# Tuning an antibody Fv against ribosomal protein bS16

The target was bacterial small ribosomal subunit protein bS16: MAVKIRMKRMGKKKKPFYRIVVADARAPRDGKFIEEVGFYNPCQEPVELKLDAEAIQGWIKNGAKPTDTVAALLKKENIIG

The starting Fv, numbered sequentially along each chain: VH: QVQLVQSGAEVKKPGSSVKVSCKASGGTSSTYDFSWVRQAPGQGLEWMGWIFNYDGEKNYAQKFQGRVIITADESSNTAYMELNSLKSEDTAVYYCAKPGDNHYFYSRNSGGGLLDIWGQGTMVTVSS VL: DIVLTQTPLSLPVSLGDQASISCRSSQSVDGYYSSAYLHWYLQKPGQSPKLLIYKASHRASGVPDRFSGSGSGTDFTLKISRVEAEDLGVYFCSQNYRDSPRTFGAGTKLELK

Here is the predicted structure of the unmutated complex.
Amino acid sequence: MAVKIRMKRMGKKKKPFYRIVVADARAPRDGKFIEEVGFYNPCQEPVELKLDAEAIQGWIKNGAKPTDTVAALLKKENIIG
Amino acid sequence: QVQLVQSGAEVKKPGSSVKVSCKASGGTSSTYDFSWVRQAPGQGLEWMGWIFNYDGEKNYAQKFQGRVIITADESSNTAYMELNSLKSEDTAVYYCAKPGDNHYFYSRNSGGGLLDIWGQGTMVTVSS
Amino acid sequence: DIVLTQTPLSLPVSLGDQASISCRSSQSVDGYYSSAYLHWYLQKPGQSPKLLIYKASHRASGVPDRFSGSGSGTDFTLKISRVEAEDLGVYFCSQNYRDSPRTFGAGTKLELK
């Protein structure tokens, strides 16, 4: 089963807010997920980013694949290399 | 750095309502995740409910469903808990609490992250 | 709801003693690939609860290393290696396991003999 760590878009029109979730790759982007592991508010100054590093690292070690966008955030926060 | 300051003590009659406020200040990051916990005199802690104000998600403990209304005002970083139809057994200290800046985890159906930052508490006394 | 059972309910100690407090949950509170969603608080008289240990074993900021937490599944332990006067009060375990309401143990009062 392919498992991704990806952004689930929430929030209002023109004011996006993202939950960072572990989900089956076949699930709709904004649909069901297995676990929420963070959130990202790009509309805030400073940008608000919270990540559950332990959970994320555990999922990746067990085969979950972050999307390119999530991977960039994880690298910025030194959660992955 | 984030501090939670709650409104003052209240004395209420049975059948009335109370609305307690909780203002977050001193921090620069996430203020949207607030939980309410109460403690009757000499007793343990009881979670009442939670709000994640940014997307409007709320969850109430079943015991308080129908009597509690939890709201928040994003612009003022203030959360509110209103408890209706008060009874003498609602006499308690009411706390607001929220996650700190350096840690986050989330249970979508149980509410809220880690309760790291706590308000000073608001005593609500319900007596005839 | 997940019931948390603490033992003992009262723990008389002398300063300098080692103290050990147990918390058992009615079901596993383990994360999928992470530490359990089990946390420890200290409430001193007249004060709000203060977070000591989160996710079974991680010390919160500013908590001395004489506090340690351990356990997984349903069985969890808080240890204080050398009790100091400021450690006296009521200790609560708490869980925020996915899909369950947050609950607390009944508390363990750490007090002088």

All structures and changes in binding were computed rather than measured.

## CDR-H3 and the light-chain loops

The predicted verdict on VH p.Tyr106His / VL p.Lys55Glu was reduced binding. VH Tyr106 had rested against target Glu36, and VL Lys55 had formed salt bridges with target Asp52 and Glu54. Neither replacement held a contact, and the pose shifted. A glutamate probably suited that acidic patch poorly.

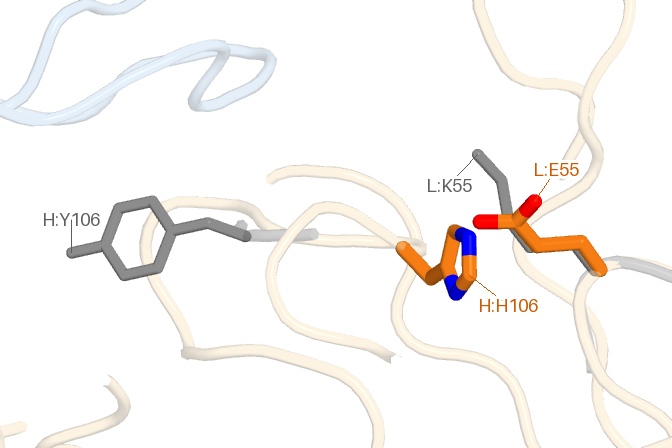
VH p.Tyr106His / VL p.Lys55Glu, with the old binder overlaid on the new pose, old side chains gray, new ones orange, and no target residue (otherwise blue) near enough to draw. In every panel, a dashed line is a polar contact in that particular model; the text counts only contacts that most of the models share.

With VH p.Gly100Glu / VL p.Tyr32Phe / VL p.Tyr33Asn, engagement likely faded. VH Glu100 found no steady partner, and VL Phe32 kept target Ile34 and Trp59 but lost Glu35. VL Asn33 preserved the tyrosine's contacts and added a hydrogen bond to target Asn62, evidently without rescuing the combination.

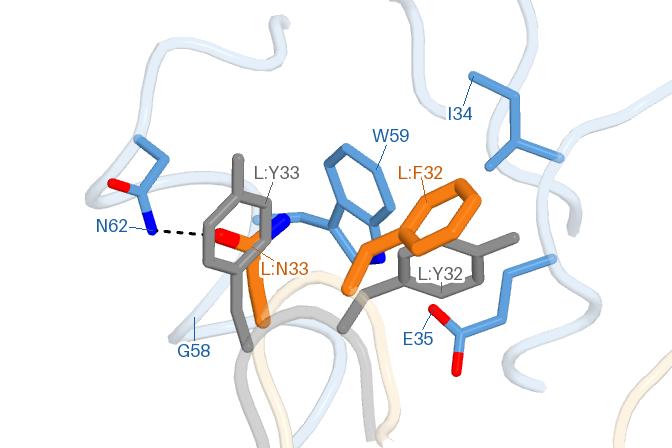
VL p.Tyr32Phe / VL p.Tyr33Asn beside target Ile34, Glu35, Trp59 and Asn62.

Introducing VH p.Tyr54Phe / VL p.Tyr33Lys / VL p.Ser35Thr gave far looser predicted binding. VL Lys33 gave up the tyrosine's packing on target Gly58 and Trp59, while VL Thr35 lost the serine's hydrogen bonds to target Glu54. VH Phe54 stayed on target Phe17, trading Lys15 for Gly11.

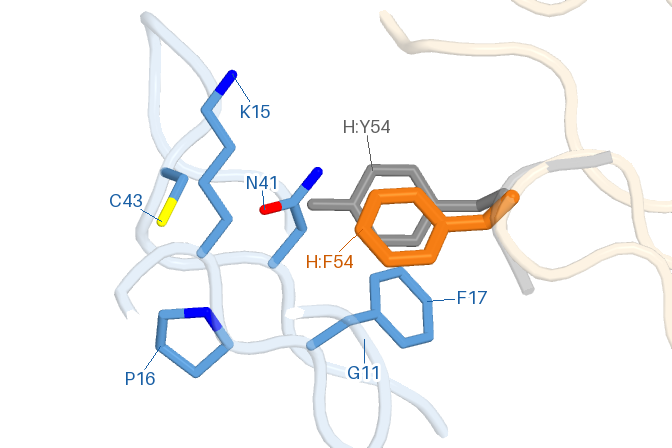
VH p.Tyr54Phe near target Gly11, Lys15 and Phe17.

The verdict on VL p.Ser35Asn / VL p.Tyr37Phe was essentially unchanged predicted binding. VL Asn35 retained the backbone hydrogen bond to target Glu54. VL Phe37, lacking a hydroxyl, lost the bond to target Glu35, which therefore seemed dispensable here. The starting design remained the current lead.

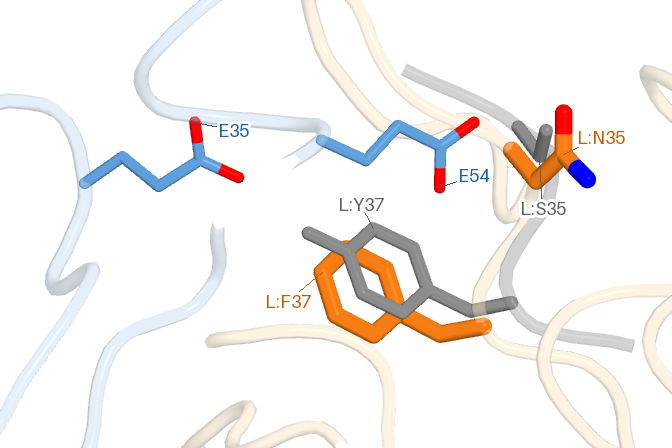
VL p.Ser35Asn / VL p.Tyr37Phe with target Glu35 and Glu54.

For VH p.Gly100Tyr / VL p.Tyr33Arg, engagement likely fell sharply. VH Tyr100 made no lasting contact despite its bulk. VL Arg33 reached target Gly58 and Asn62 but left Trp59, suggesting that a long, charged side chain was a poor cover for this helix face.

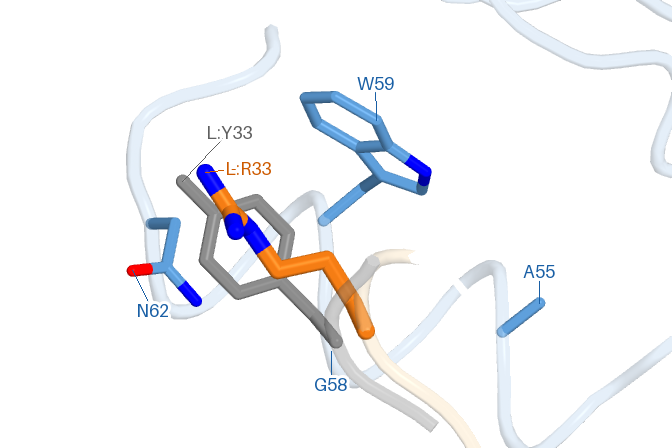
VL p.Tyr33Arg facing target Gly58, Trp59 and Asn62.

Introducing VH p.Phe105Gly / VH p.Tyr106Lys loosened modelled binding. VH Gly105 gained a backbone hydrogen bond with target Asp52, while VH Lys106 left target Glu36, where VH Arg108 formed a salt bridge instead. These new polar contacts apparently did not make up for removing both rings.

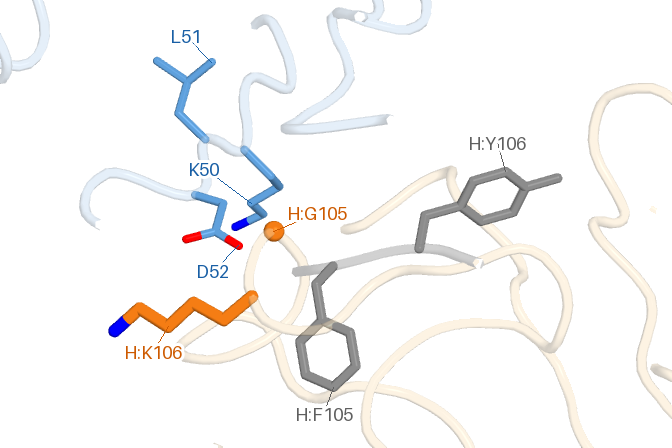
VH p.Phe105Gly / VH p.Tyr106Lys near target Lys50, Leu51 and Asp52, with the old binder overlaid.

## CDR-H1 and the helix face

The computed verdict on VH p.Ser29Arg / VH p.Phe105Leu was little change. VH Arg29 reached target Gln44, where the serine had only grazed Glu48. VH Leu105 merely brushed target Asp52, as the phenylalanine had. Extra contacts in CDR-H2 brought no evident benefit.

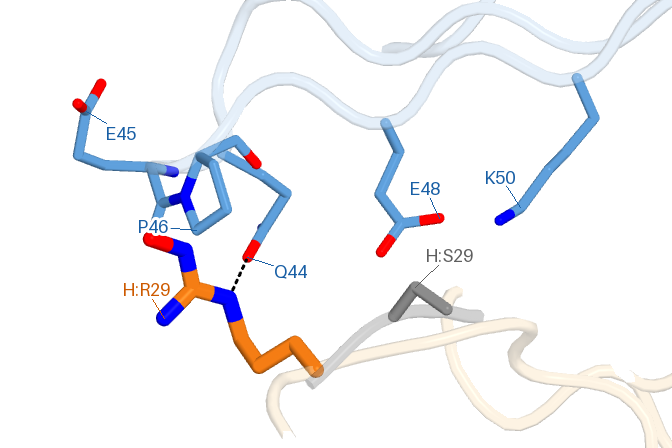
VH p.Ser29Arg near target Gln44 and Glu48.

With VH p.Ser30Asn / VL p.Ser34Gln / VL p.Lys55His, engagement likely weakened. VH Asn30 lost the serine's hydrogen bonds to target Glu48, VL Gln34 kept target Ala55 but not Glu54, and VL His55 lost the salt bridges to target Asp52 and Glu54. Each edit thus let go of an acidic partner.

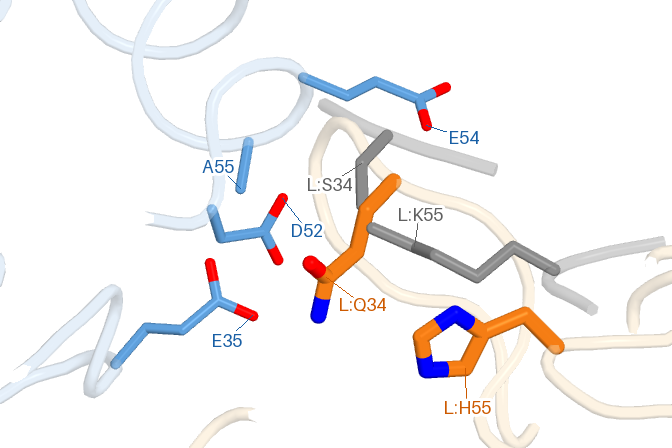
VL p.Ser34Gln / VL p.Lys55His with target Asp52, Glu54 and Ala55.

Introducing VH p.Tyr106Gly / VL p.Tyr33His left predicted binding about steady. VL His33 still covered target Gly58, Trp59 and Asn62, and hydrogen-bonded to the last. VH Gly106 nearly abandoned target Glu36, so either that packing mattered little or the histidine compensated.

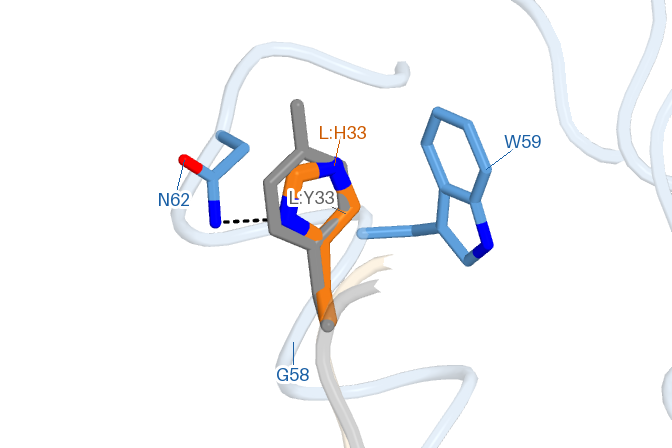
VL p.Tyr33His against target Gly58, Trp59 and Asn62.

## CDR-H2 and the target's basic residues

The predicted verdict on VH p.Tyr54Asn / VH p.Arg108Asn / VL p.Tyr33Ile was improved binding, and this mutant became the current lead. VH Asn54 exchanged the tyrosine's packing on target Lys15 and Phe17 for a contact with Gly11 and a hydrogen bond to the Lys15 backbone. VL Ile33 kept the helix contacts.

Replacing VH Arg108 removed a positive charge near target Arg19, plausibly relieving repulsion. The pose shifted, pairing VH Asp33 with target Arg19, VH Tyr32 with target Phe17 and VH Trp50 with target Met10. No single edit could be credited.

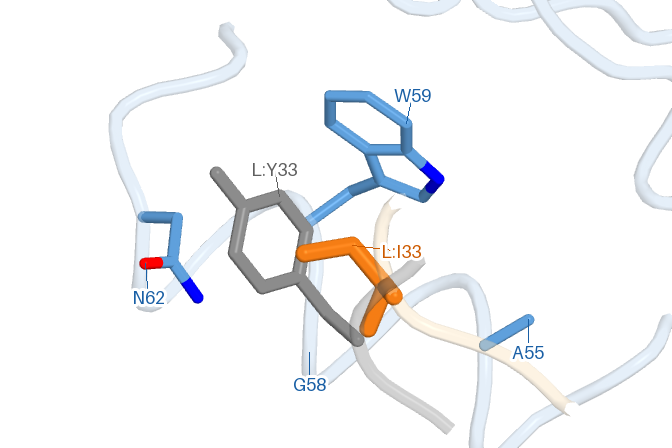
VL p.Tyr33Ile against target Gly58, Trp59 and Asn62.

With VH p.Ser30Tyr / VH p.Asn102Gly, engagement likely declined. In the current lead, VH Ser30 hydrogen-bonded to target Asn41 and Glu48, whereas the tyrosine only skimmed Asn41, perhaps being too large for the site. VH Gly102 gained a backbone bond to target Glu48, but packing on target Met10 and Phe17 diminished.

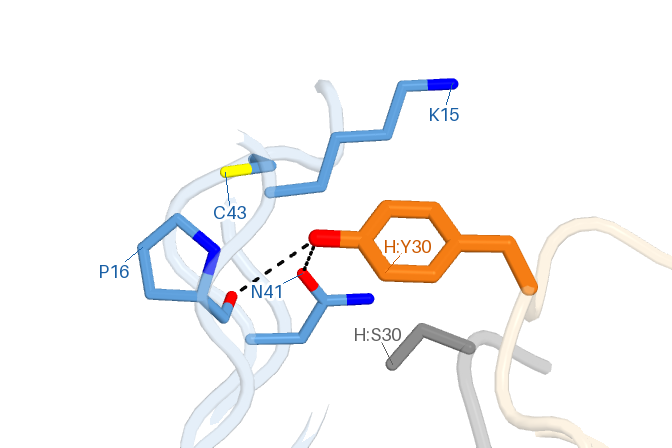
VH p.Ser30Tyr near target Asn41 and Cys43, with the old binder overlaid.

Introducing VH p.Asn54Tyr / VL p.Ile33Tyr gave looser predicted binding. VL Tyr33 touched the same residues as the isoleucine. VH Tyr54 regained target Phe17 but lost the Lys15 backbone bond, and the salt bridge from VH Asp33 to target Arg19 disappeared. Since this mutant restored both original tyrosines, removing VH Arg108 could not by itself account for the current lead's advantage.

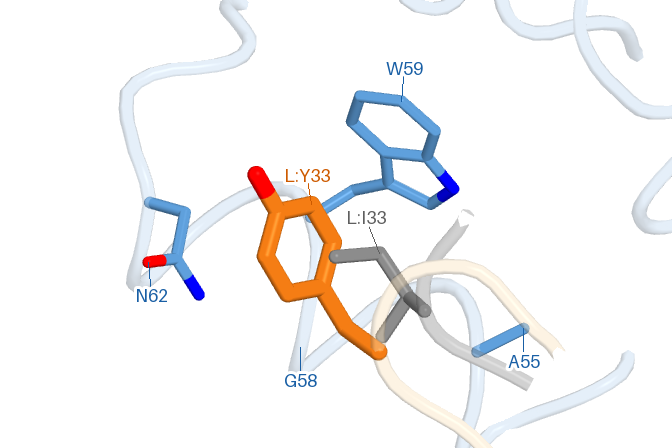
VL p.Ile33Tyr beside target Gly58, Trp59 and Asn62.

The modelled verdict on VH p.Ser29Thr / VH p.Asn109Asp / VL p.Tyr32Phe was greatly reduced binding. VH Thr29 stayed peripheral. VH Asp109 gained a salt bridge to target Lys8 but lost the asparagine's bond to the Phe33 backbone, which a charged carboxylate cannot donate. VL Phe32 lost target Ile34 and Glu35, and the Arg19 salt bridge vanished too.

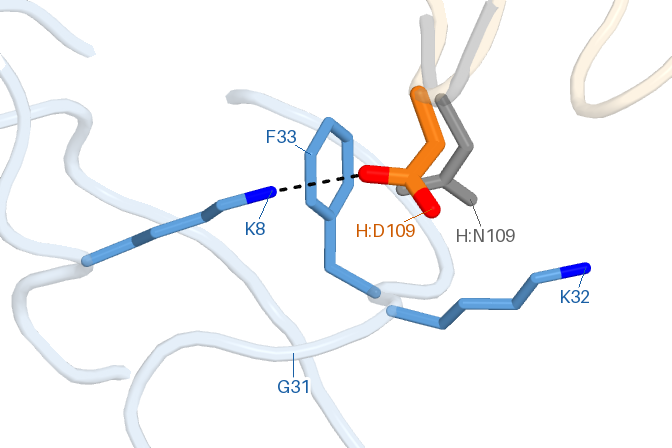
VH p.Asn109Asp with target Lys8, Lys32 and Phe33.

For VH p.Asp33Gln / VH p.Asp101Glu, engagement likely dropped steeply. Neutral VH Gln33 could not maintain the salt bridge to target Arg19, while VH Glu101 remained marginal near target Lys50. The lost charge pair was the likelier cause, although VH contacts with target Met10, Gly11 and Lys15 also went.

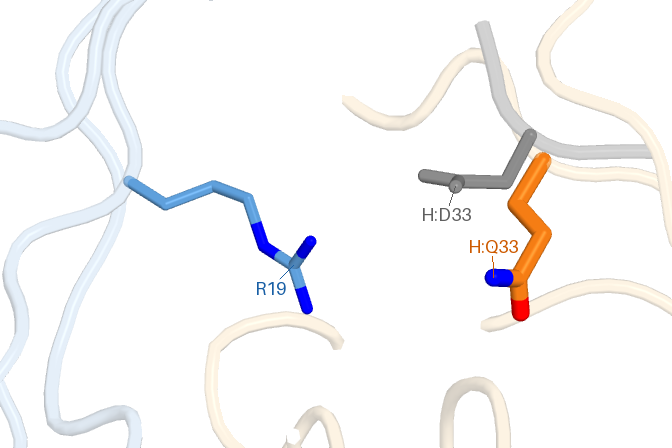
VH p.Asp33Gln beside target Arg19.

Introducing VH p.Ser29Arg / VH p.Phe52Tyr / VL p.Tyr32Asn made predicted binding much looser. VH Arg29 reached target Phe39 and Glu48, and VH Tyr52 added target Arg19 to its contacts. VL Asn32 kept only target Trp59. In the shifted pose, VH Glu57 replaced VH Asp33 as the partner of target Arg19, apparently an inadequate exchange.

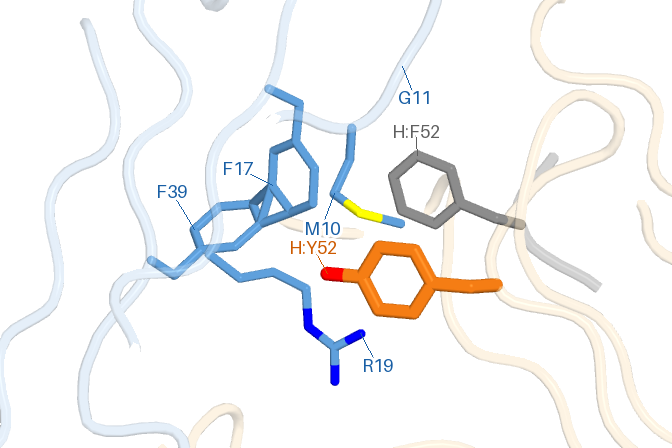
VH p.Phe52Tyr among target Met10, Phe17 and Arg19.

## The CDR-H1 and CDR-L1 contacts

The computed verdict on VH p.Thr28Ser / VH p.Ser30Asn / VH p.Phe52Val was reduced binding. VH Ser28 gained a backbone bond to target Gln44, but VH Asn30 lost all the serine's contacts. The shorter VH Val52 kept target Met10 without reaching Phe17, probably leaving that hydrophobic patch less well covered.

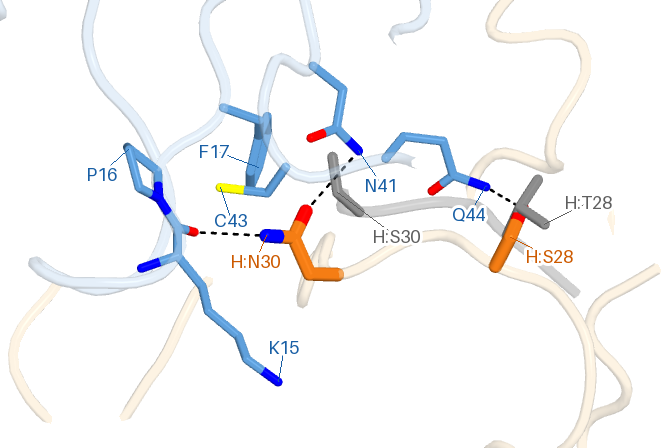
VH p.Thr28Ser / VH p.Ser30Asn near target Asn41 and Gln44, with the old binder overlaid.

With VH p.Asn54Ser / VL p.Tyr32Val, engagement likely intensified, making this mutant the current lead. VH Ser54 gave up the bond to the target Lys15 backbone and only grazed that loop. VL Val32 lost target Ile34 but kept Trp59 and the backbone bond to Glu35, which Phe and Asn had both lost. The contacts did not readily explain the gain.

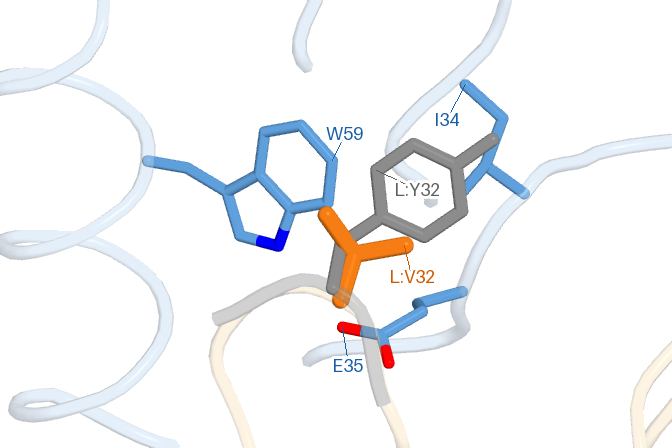
VL p.Tyr32Val with target Ile34, Glu35 and Trp59.

Introducing VH p.Ser30Ile / VL p.Ile33Arg loosened predicted binding. With no hydroxyl, VH Ile30 could not copy the serine's side-chain bond to target Glu48, and the backbone bond went too. VL Arg33 kept target Trp59 and hydrogen-bonded to Asn62, but left Gly58.

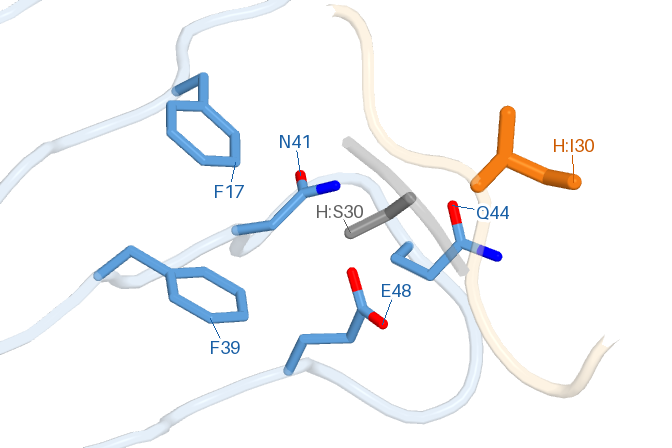
VH p.Ser30Ile near target Gln44 and Glu48.

## The whole interface

The best design carried VH p.Tyr54Ser / VH p.Arg108Asn / VL p.Tyr32Val / VL p.Tyr33Ile. It was predicted to bind better than the start, with a confidently modelled interface.

Its sequence: VH: QVQLVQSGAEVKKPGSSVKVSCKASGGTSSTYDFSWVRQAPGQGLEWMGWIFNSDGEKNYAQKFQGRVIITADESSNTAYMELNSLKSEDTAVYYCAKPGDNHYFYSNNSGGGLLDIWGQGTMVTVSS VL: DIVLTQTPLSLPVSLGDQASISCRSSQSVDGVISSAYLHWYLQKPGQSPKLLIYKASHRASGVPDRFSGSGSGTDFTLKISRVEAEDLGVYFCSQNYRDSPRTFGAGTKLELK

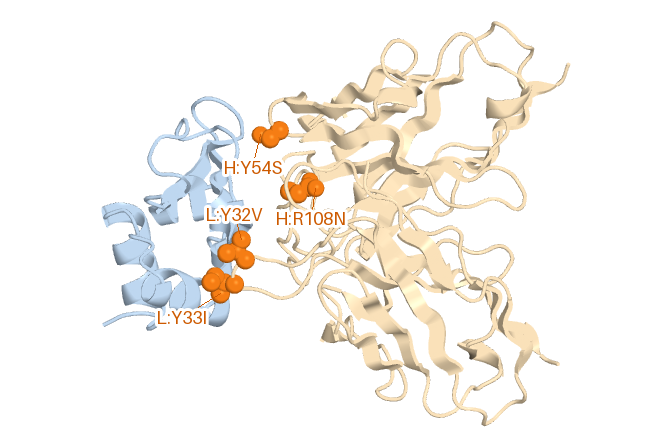
The final complex, with the target pale blue, the binder pale orange and side chains that differ from the start as orange spheres.

Although edits were always tested in groups, the predictions favored a consistent pattern. In VH, they favored Ser30 bonding to target Glu48, acidic Asp33 opposite target Arg19, and aromatic Tyr32, Trp50 and Phe52 over target Met10 and Phe17. They also preferred a small polar residue at VH 54 and neutral asparagines at VH 108 and 109. In the final model, VH Phe105 lay across target Val37 to Phe39 and Lys50 to Asp52, though leucine had been tolerated earlier.

In VL, they favored compact hydrophobic side chains at 32 and 33 against target Trp59, with the backbone of VL 32 bonded to target Glu35.

The predictions disfavored mutants with larger residues at VH 30 or 100, lysine or arginine at VL 33, or a replacement for VL Lys55. They also argued against accepting a new salt bridge at the expense of the one between VH Asp33 and target Arg19.